# Designing a nanobody against a β-strand surface of LiaF

The site on LiaF, the cell wall-active antibiotics response protein of Enterococcus cecorum, posed a problem of mixed chemistry. Built mostly from β-strands, it placed hydrophobic side chains among acids, bases and histidines. A binder covering such a surface must compensate polar groups for the water it displaces.

Target sequence: MAKKNIIMVQTKEPSEEKEFISKKSYIGTQMIGNEVFEFDDINLTIFVGDSIIDLGNTILPKGKNVIVLRKGFGRTRILVPHGIQIDILHEAFRGEFHFQQYHYSLNAEEVKIHDMKYAESERKIKIISNVIMGDLEVIRV

Starting nanobody (VHH): DVQLQASGGGSVQAGGSLRLSCVASQNLSSDWVLGWYRQVPGSQRERVALILDDYIRYAGSVEGRFTISRDNAKNSIYLQMNNLKPEDSAVYYCRAYLGRDYWGQGTQVTVSS

Structure prediction before any mutation:
């Protein structure tokens, strides 16, 4: 039985100090970015639960913007804007991976997606994900 | 393979209302990312509304005026558009995503002042 736990992240006007988001949850759905916010690197360690990380409302600073996810069980959906270059390193003991045309069923395997224009892009996102059991979907919105 | 049929567009005066409908050729579960996008000629298609399970988001320009909803029994997605403005004039497209993208053919909305 799964309960939804929604983790709302509010950001302020851009500043020199970075905000580091580190959350733990045993059960439920985590949501990040359901309000407009300045993106800061995201580091999530979740035991059990589904996660929605919505970057469609973020102010993405120049440079590499990093999401680190470590999860035991549950699905993660990362909503990314169009036109942003993405680098993904995803490892799962078991689960589906979906990003654009890439669709893989993983069994103790790793997926590495590197957008060809990533290195030259001014604004880009790197996703590093390790999941025991669960799907990862990265969805352009 | 999913087919999406959009309808409900038309011409209205500013301040008026329209309800767009999008019928899918198969059942859409709560796992689908559903949405409405719009496009003015010469511009990029922009997101208007998104619904994923109980997570709903709107573009800032339409928040408070537009409402996205779904009816699973009818395999349908709706966009209720109230207090329409001339800048809302565009072709509106429904989108359904579950691992792959599916788009409706579009329906024209024209709002005259």
């Amino acid at each position: 039985m799964a309960k939804k736990n929604i983790i709302m992240v509010q950001t302020k006007e851009p500043s020199e100090e970075k905000e580091f988001i580190s959350k733990k949850s045993y059960i439920g759905t985590q949501m990040i970015g359901n309000e407009v916010f300045e993106f800061d690197d995201i580091n999530l360690t979740i035991f059990v639960g589904d996660s929605i990380i919505d970057l469609g409302n973020t102010i993405l600073p120049k440079g590499k913007n990093v999401i680190v996810l470590r999860k035991g069980f549950g699905r993660t959906r990362i909503l990314v804007p169009h036109g942003i270059q993405i680098d993904i390193l995803h490892e799962a003991f078991r689960g589906e991976f979906h990003f654009q045309q890439y669709h893989y069923s993983l069994n103790a395997e790793e997926v590495k997606i590197h957008d060809m224009k990533y290195a030259e892009s001014e604004r880009k996102i790197k996703i590093i994900s390790n999941v025991i059991m669960g799907d990862l979907e990265v969805i352009r919105v | 393979d999913v087919q999406l049929q959009a309808s409900g567009g038309g011409s209205v005066q500013a301040g008026g209302s329209l309800r767009l409908s999008c019928v899918a050729s198969q059942n859409l579960s709560s796992d689908w990312v559903l949405g409405w996008y719009r496009q003015v000629p010469g511009s990029q298609r922009e997101r208007v509304a998104l619904i994923l399970d109980d997570y709903i988001r709107y573009a800032g320009s339409v928040e408070g005026r537009f409402t996205i909803s779904r009816d699973n029994a009818k395999n349908s997605i709706y966009l209720q558009m109230n207090n329409l403005k001339p800048e809302d004039s565009a072709v509106y497209y429904c989108r359904a995503y579950l691992g792959r993208d599916y788009w409706g053919q579009g329906t024209q909305v024209t709002v005259s002042s």

All complexes were modeled and all outcomes predicted from them, with nothing measured. In each trial, a script made substitutions in the incumbent, the best design so far, within its complementarity-determining regions (CDRs).

## 1. G99R

Binder Gly99, in CDR3, made a backbone hydrogen bond to target His103. With G99R, predicted affinity rose, and the variant became the incumbent. Arginine lay against target His98, suggesting that a long side chain reached surface unavailable to glycine.

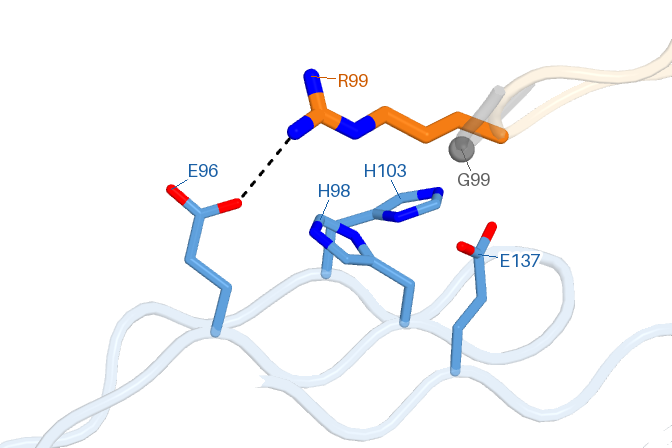
G99R is shown near target Glu96, His98, His103 and Glu137, with the old residue gray, the new orange and the target's blue. Only one of the repeated predictions is pictured each time, with dashes for its possible hydrogen bonds; the discussion ignores those that don't recur across predictions.

## 2. R95W

R95W replaced a CDR3 arginine that hydrogen-bonded to the backbone of target Arg140. Predicted binding was greatly reduced, and the incumbent stayed. The variant could not be placed reliably, but a rigid indole probably could not reproduce arginine's reach and bonding geometry.

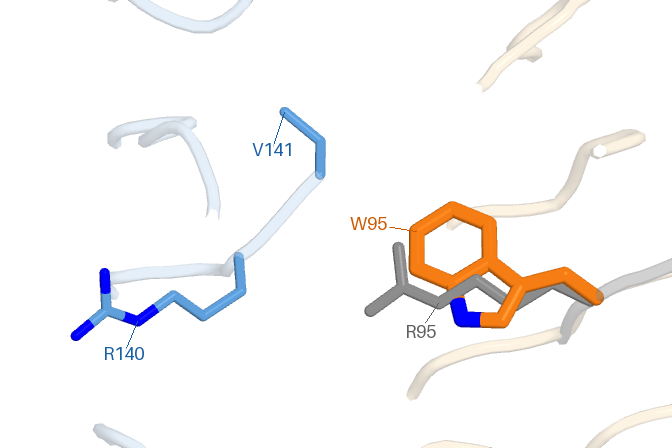
R95W is overlaid on the earlier pose beside target Arg140 and Val141.

## 3. Y97F and R99L

In CDR3, Tyr97 rested on target Ile139 and Arg99 on target His98. Together, Y97F and R99L were predicted to destabilize the complex severely and were discarded. No dependable pose emerged. Both removed hydrogen-bonding groups, a possible cause, though neither could be blamed alone.

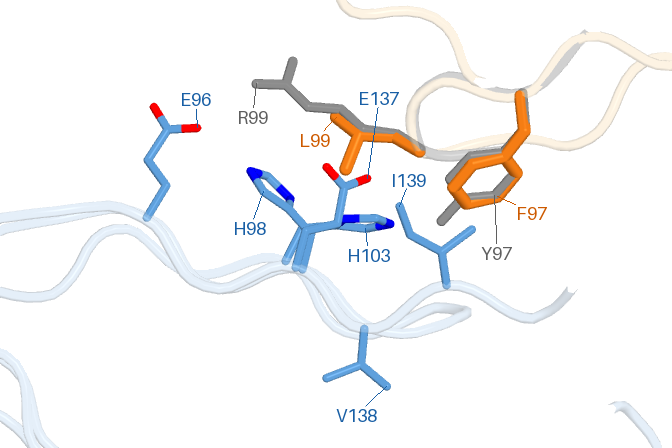
Y97F and R99L are overlaid on the earlier pose near target His98, His103, Glu137 and Ile139.

## 4. A59S

A59S added a hydroxyl to CDR2's Ala59, which had no consistent target partner. Predicted binding was essentially unchanged, so alanine remained. Serine found no lasting contact either, which probably explained the indifference.

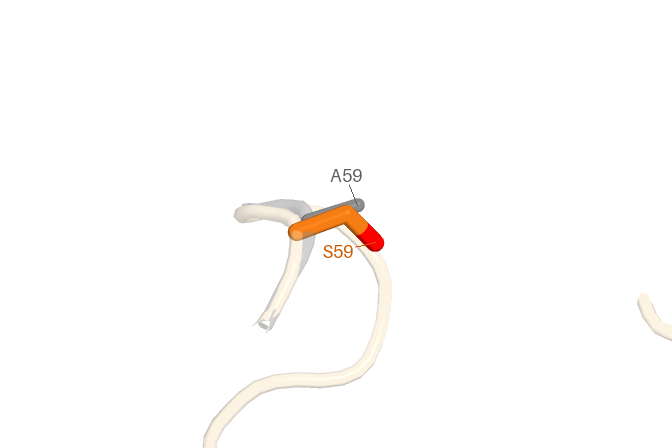
A59S is shown with no target residue near enough to draw.

## 5. L50F

Leu50 of CDR2 sat against target Leu79 and Val141. L50F improved predicted binding and was kept. Phenylalanine retained both partners, perhaps covering this hydrophobic patch more fully. Elsewhere, binder Asp31 gained a salt bridge to target Arg77, and binder Tyr55 reached target Leu79.

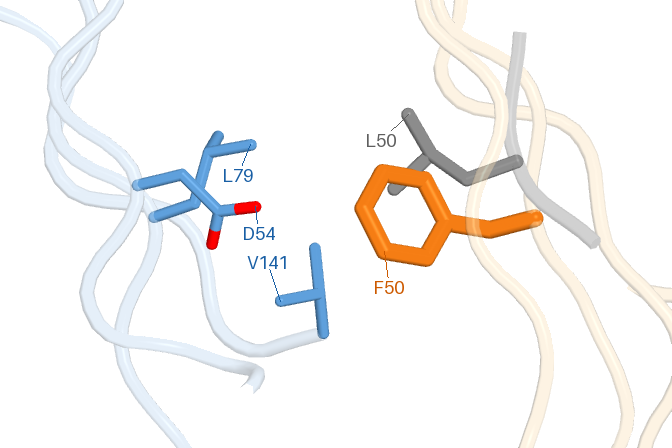
L50F is shown with target Asp54, Leu79 and Val141.

## 6. F50Q and Y97S

F50Q and Y97S replaced the binder rings lying on target Leu79 and Val141, and on target Ile139, respectively. Predicted affinity fell sharply, and the incumbent held. Modeling gave no trustworthy arrangement, plausibly because two hydrophobic contacts were weakened at once.

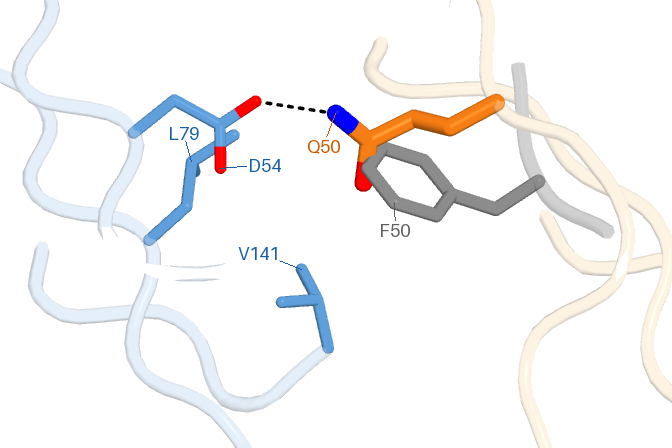
F50Q is shown beside target Asp54, Leu79 and Val141.

## 7. S30T

Ser30 in CDR1 only grazed target Arg77. S30T left predicted binding about the same and was not adopted. Threonine made no persistent contact, consistent with a peripheral position.

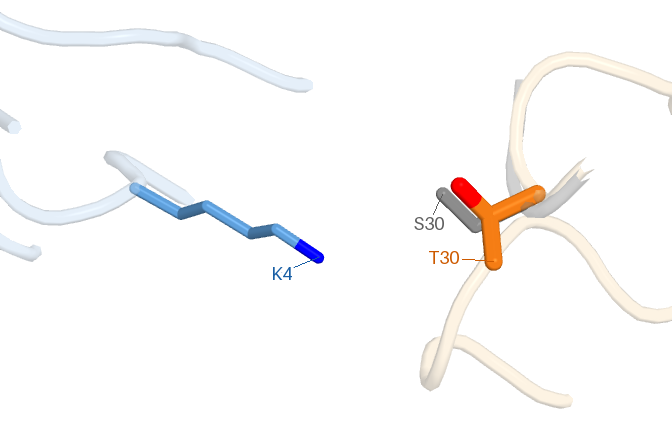
S30T is shown near target Lys4.

## 8. R99G

R99G removed a binder side chain that now formed a salt bridge with target Glu96 and both touched and hydrogen-bonded to target His98. Predicted affinity fell, so arginine stayed. Glycine merely brushed target Gln100, His103 and Glu137. Binder Tyr97 gained a hydrogen bond to target Glu137, while binder Asp53 lost its salt bridge to target Lys4. The reversal supported the reading of trial 1.

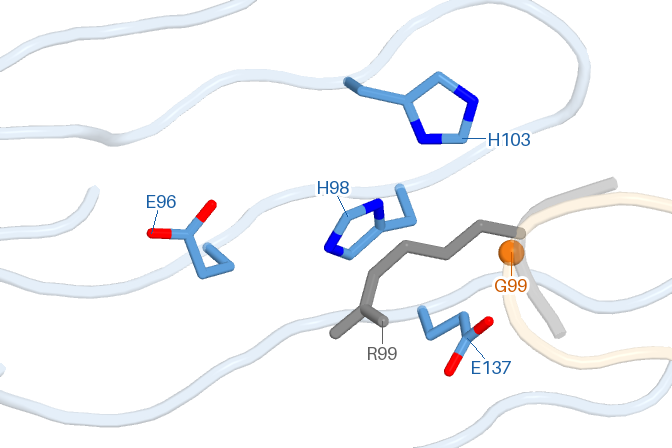
R99G is shown among target Glu96, His98, His103 and Glu137.

## 9. D31N, F50I and D53G

Binder Asp31 paired with target Arg75 and Arg77, Phe50 covered target Leu79 and Val141, and Asp53 paired with target Lys4. The combination of D31N, F50I and D53G was far inferior by the score and was dropped. Asparagine hydrogen-bonded to target Arg75, isoleucine scarcely reached target Leu79, and glycine had no regular partner. Lost charge pairing and poorer packing could both have contributed.

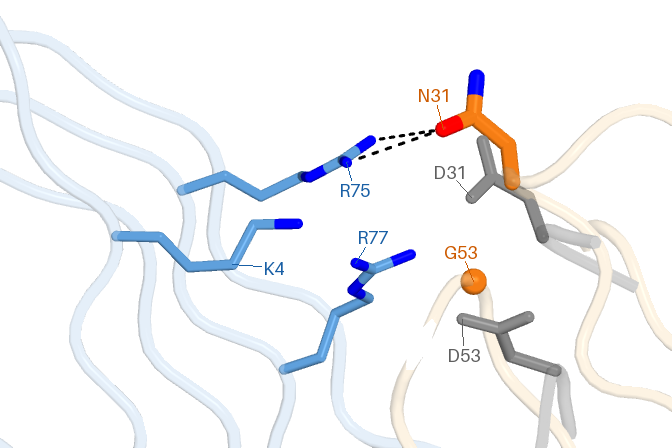
D31N and D53G are shown with target Lys4, Arg75 and Arg77.

## 10. Y97K

Y97K exchanged the binder ring on target Ile139 for a flexible, charged chain. Predicted affinity fell steeply, and tyrosine was retained. Lysine still contacted Ile139, and binder Arg57 gained a salt bridge to target Asp54, so the contacts did not explain the loss. Partly burying a charge beside isoleucine may have been costly.

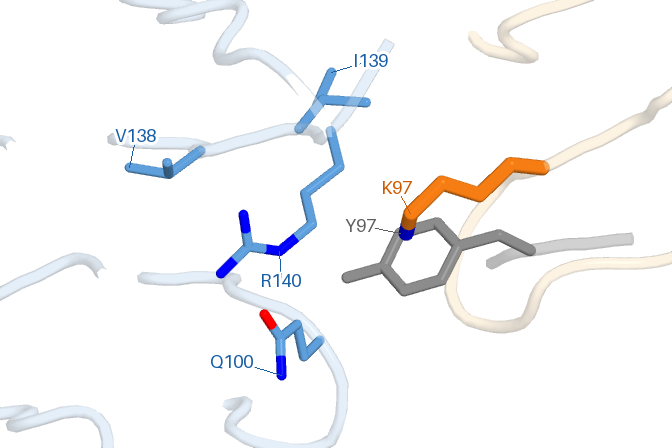
Y97K is shown near target Gln100, Val138, Ile139 and Arg140.

## 11. S30T and R57S

Binder Ser30 skimmed target Arg77, while Arg57 in CDR2 leaned on target Met8 and Asn57. S30T with R57S was predicted to stabilize the complex, and both were carried forward. Threonine remained marginal, but the new serine hydrogen-bonded to target Asp54. In the binder framework, Tyr37 met target Val141, and Arg47 gained packing and a hydrogen bond at the backbone of target Gly56. Since S30T alone had been neutral, R57S probably mattered more, perhaps by allowing a closer fit.

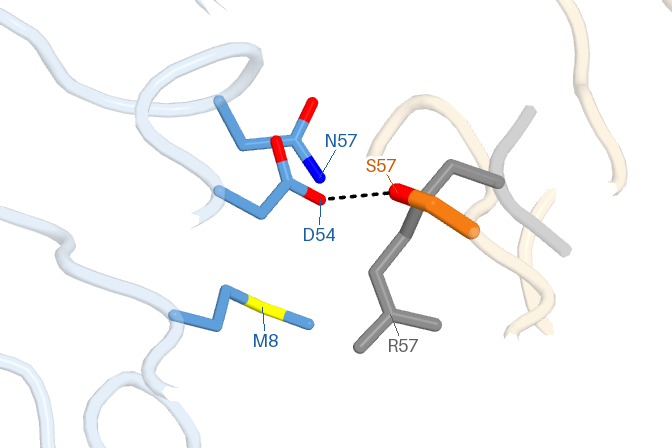
R57S is shown with target Met8, Asp54 and Asn57.

## 12. S57N and R99G

Binder Ser57 hydrogen-bonded to target Asp54, and binder Arg99 now engaged target His98, His103 and Glu137. With S57N and R99G, predicted binding was much reduced, and neither was kept. Asparagine preserved the hydrogen bond, whereas glycine hardly met His103 and Glu137. Trial 8 made the missing arginine a likely contributor, without clearing asparagine.

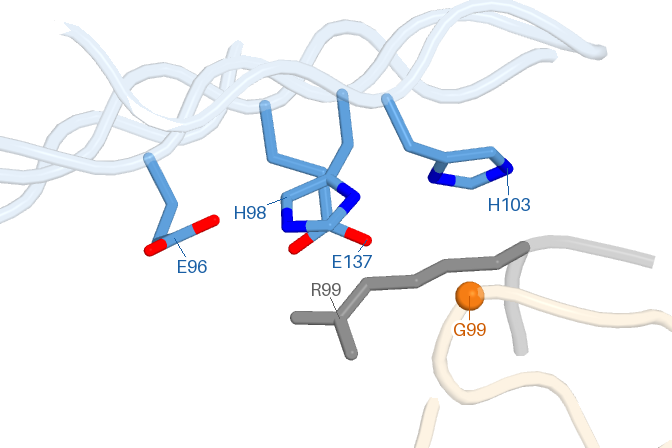
R99G is shown beside target Glu96, His98, His103 and Glu137.

## 13. A59S

A59S recurred with binder Ala59 now lightly touching target Asn57. Predicted affinity held about level, leaving the incumbent in place. Serine's contact was equally faint, so its hydroxyl apparently added little.

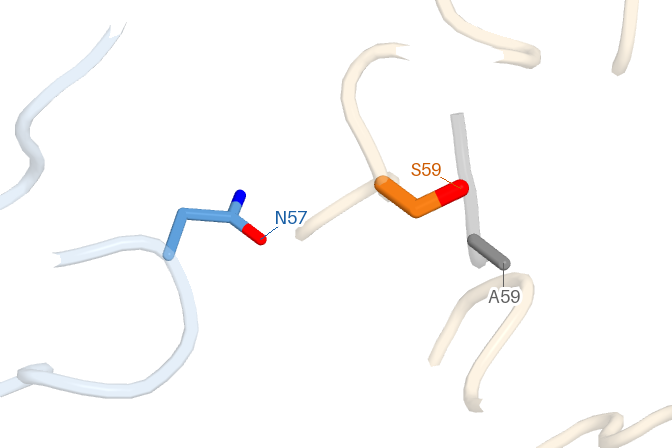
A59S is shown next to target Asn57.

## 14. V33Y and R99H

Val33 in CDR1 lay on target Ile139, while binder Arg99 contacted target His98, His103 and Glu137. V33Y with R99H was comparable by the score and was not adopted. Tyrosine reached target Val141, which binder Phe50 no longer contacted. Histidine met target His98 and hydrogen-bonded to target Glu137. Binder Tyr97 also engaged Glu137, and binder Asp53 paired with target Arg77. Gains and losses may have canceled.

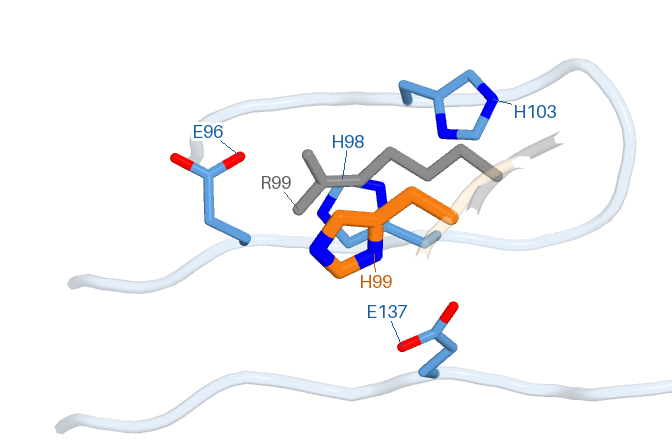
R99H is shown among target Glu96, His98, His103 and Glu137.

## 15. F50K, D53E and Y55R

In CDR2, Phe50 covered target Leu79 and Val141, Asp53 grazed target Arg77, and Tyr55 lay on target Ile52 and Asp54, hydrogen-bonding to the latter. F50K, D53E and Y55R together reduced predicted binding and were rejected. Lysine kept the hydrophobic partners and paired with target Asp54, glutamate paired with target Arg75 and Arg77, and arginine touched target Met31. However, binder Val33, Arg47 and Leu52 lost packing contacts. The new salt bridges apparently could not offset those losses and the missing rings.

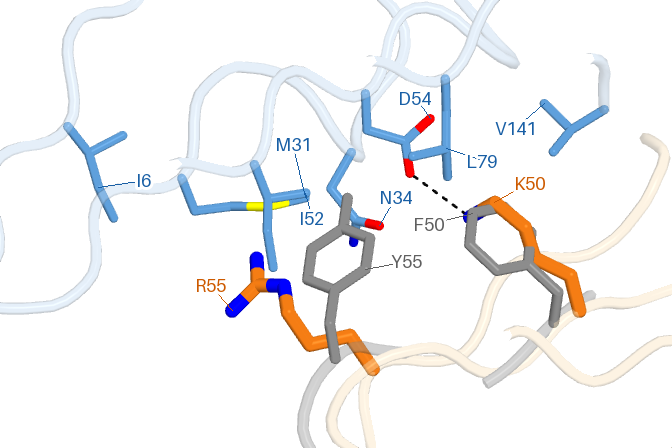
F50K and Y55R are shown with target Met31, Ile52, Asp54, Leu79 and Val141.

## 16. V33L, D54G and A59S

Binder Val33 rested on target Ile139, the binder's own Asp54 in CDR2 had no stable partner, and Ala59 brushed target Asn57. With V33L, D54G and A59S, predicted affinity rose, giving a new incumbent. The new residues made only glancing contacts, and binder Arg47 lost its packing against target Gly56, but binder Asp53 gained salt bridges to target Arg75 and Arg77. The neighboring glycine may have freed Asp53 to turn toward them, although no variant isolated that effect.

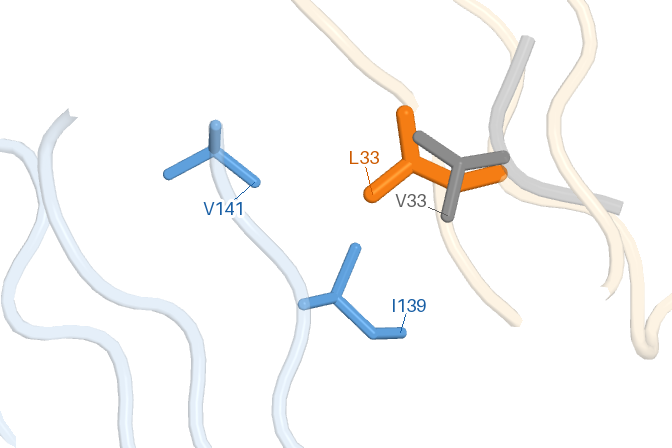
V33L is shown beside target Ile139 and Val141.

## 17. L33P and S59D

Binder Leu33 lightly touched target Ile139 and Val141, as Ser59 did target Asn57. L33P with S59D was predicted to destabilize the complex greatly, and the incumbent stood. Proline skimmed Ile139, and aspartate had no consistent partner. Binder Arg47 switched from target Gly56 to target Asp54, while binder Leu52 lost target Leu79 and binder Asp53 lost target Arg75. Either proline's backbone constraint or the added charge might have shifted the interface.

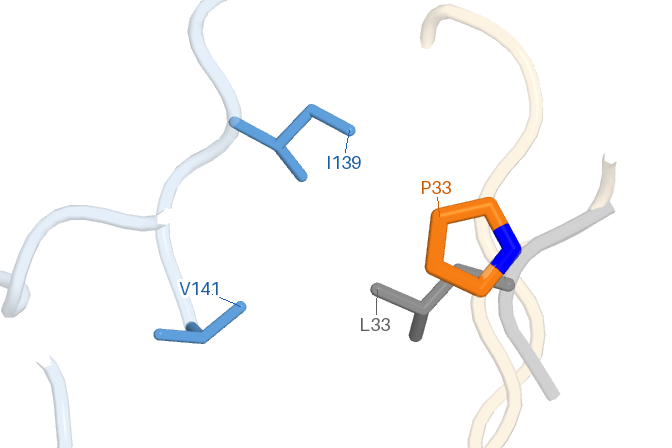
L33P is shown near target Ile139 and Val141.

## 18. Y55Q, Y58F and L98F

Binder Tyr55 contacted target Met31, Ile52 and Asp54, Tyr58 made a backbone hydrogen bond to target Asn57, and CDR3's Leu98 just reached target Glu137. With Y55Q, Y58F and L98F, predicted affinity fell, and the variant was set aside. Glutamine retained only Met31, binder Phe58 kept the backbone bond, and binder Phe98 found no lasting contact. Binder Leu52 and Asp53 lost target Arg77 and Arg75, respectively. Losing Tyr55's ring and hydroxyl was a plausible but unisolated cause.

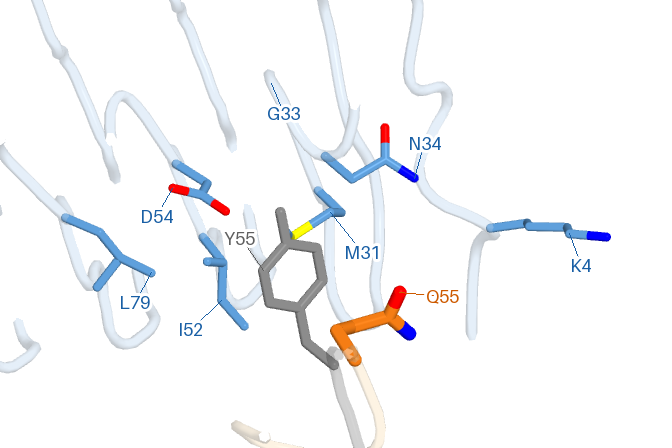
Y55Q is shown with target Met31, Ile52, Asp54 and Leu79.

## The resulting design and what the predictions favored

The best design came from trial 16 and was far superior to the start by the score. It carried S30T, V33L, L50F, D54G, R57S, A59S and G99R, and its interface was modeled with confidence.

Final sequence: DVQLQASGGGSVQAGGSLRLSCVASQNLSTDWLLGWYRQVPGSQRERVAFILDGYISYSGSVEGRFTISRDNAKNSIYLQMNNLKPEDSAVYYCRAYLRRDYWGQGTQVTVSS

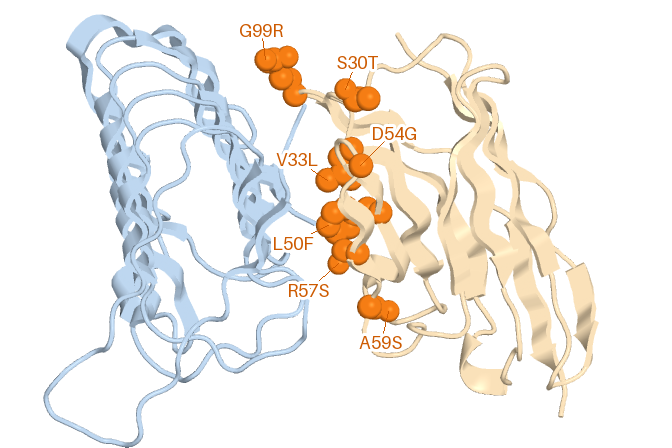
The whole complex is shown with the target pale blue, the binder pale orange and side chains differing from the start as orange spheres.

The predictions favored binder rings over the target's hydrophobic patches: Phe50 on target Leu79 and Val141, Tyr97 on target Ile139 and, less certainly, Tyr55 on target Met31 and Ile52. Binder Leu52 added aliphatic packing.

Around these, they favored matched polar groups. Binder Asp31 and Asp53 supplied acids for target Arg75 and Arg77, and the small binder Ser57 bonded to target Asp54. Binder Arg47 and Arg95 donated hydrogen bonds to the target backbone, while binder Arg99 reached target His98 and His103, with histidine a possible alternative. Binder positions 30 and 59 tolerated conservative changes.

The predictions argued against tryptophan at binder position 95, lysine at 97 and glycine at 99. Combined substitutions also cautioned against replacing the rings with polar chains, removing the acids at 31 and 53, or pairing proline at 33 with aspartate at 59. Extra salt bridges did not by themselves ensure higher predicted affinity.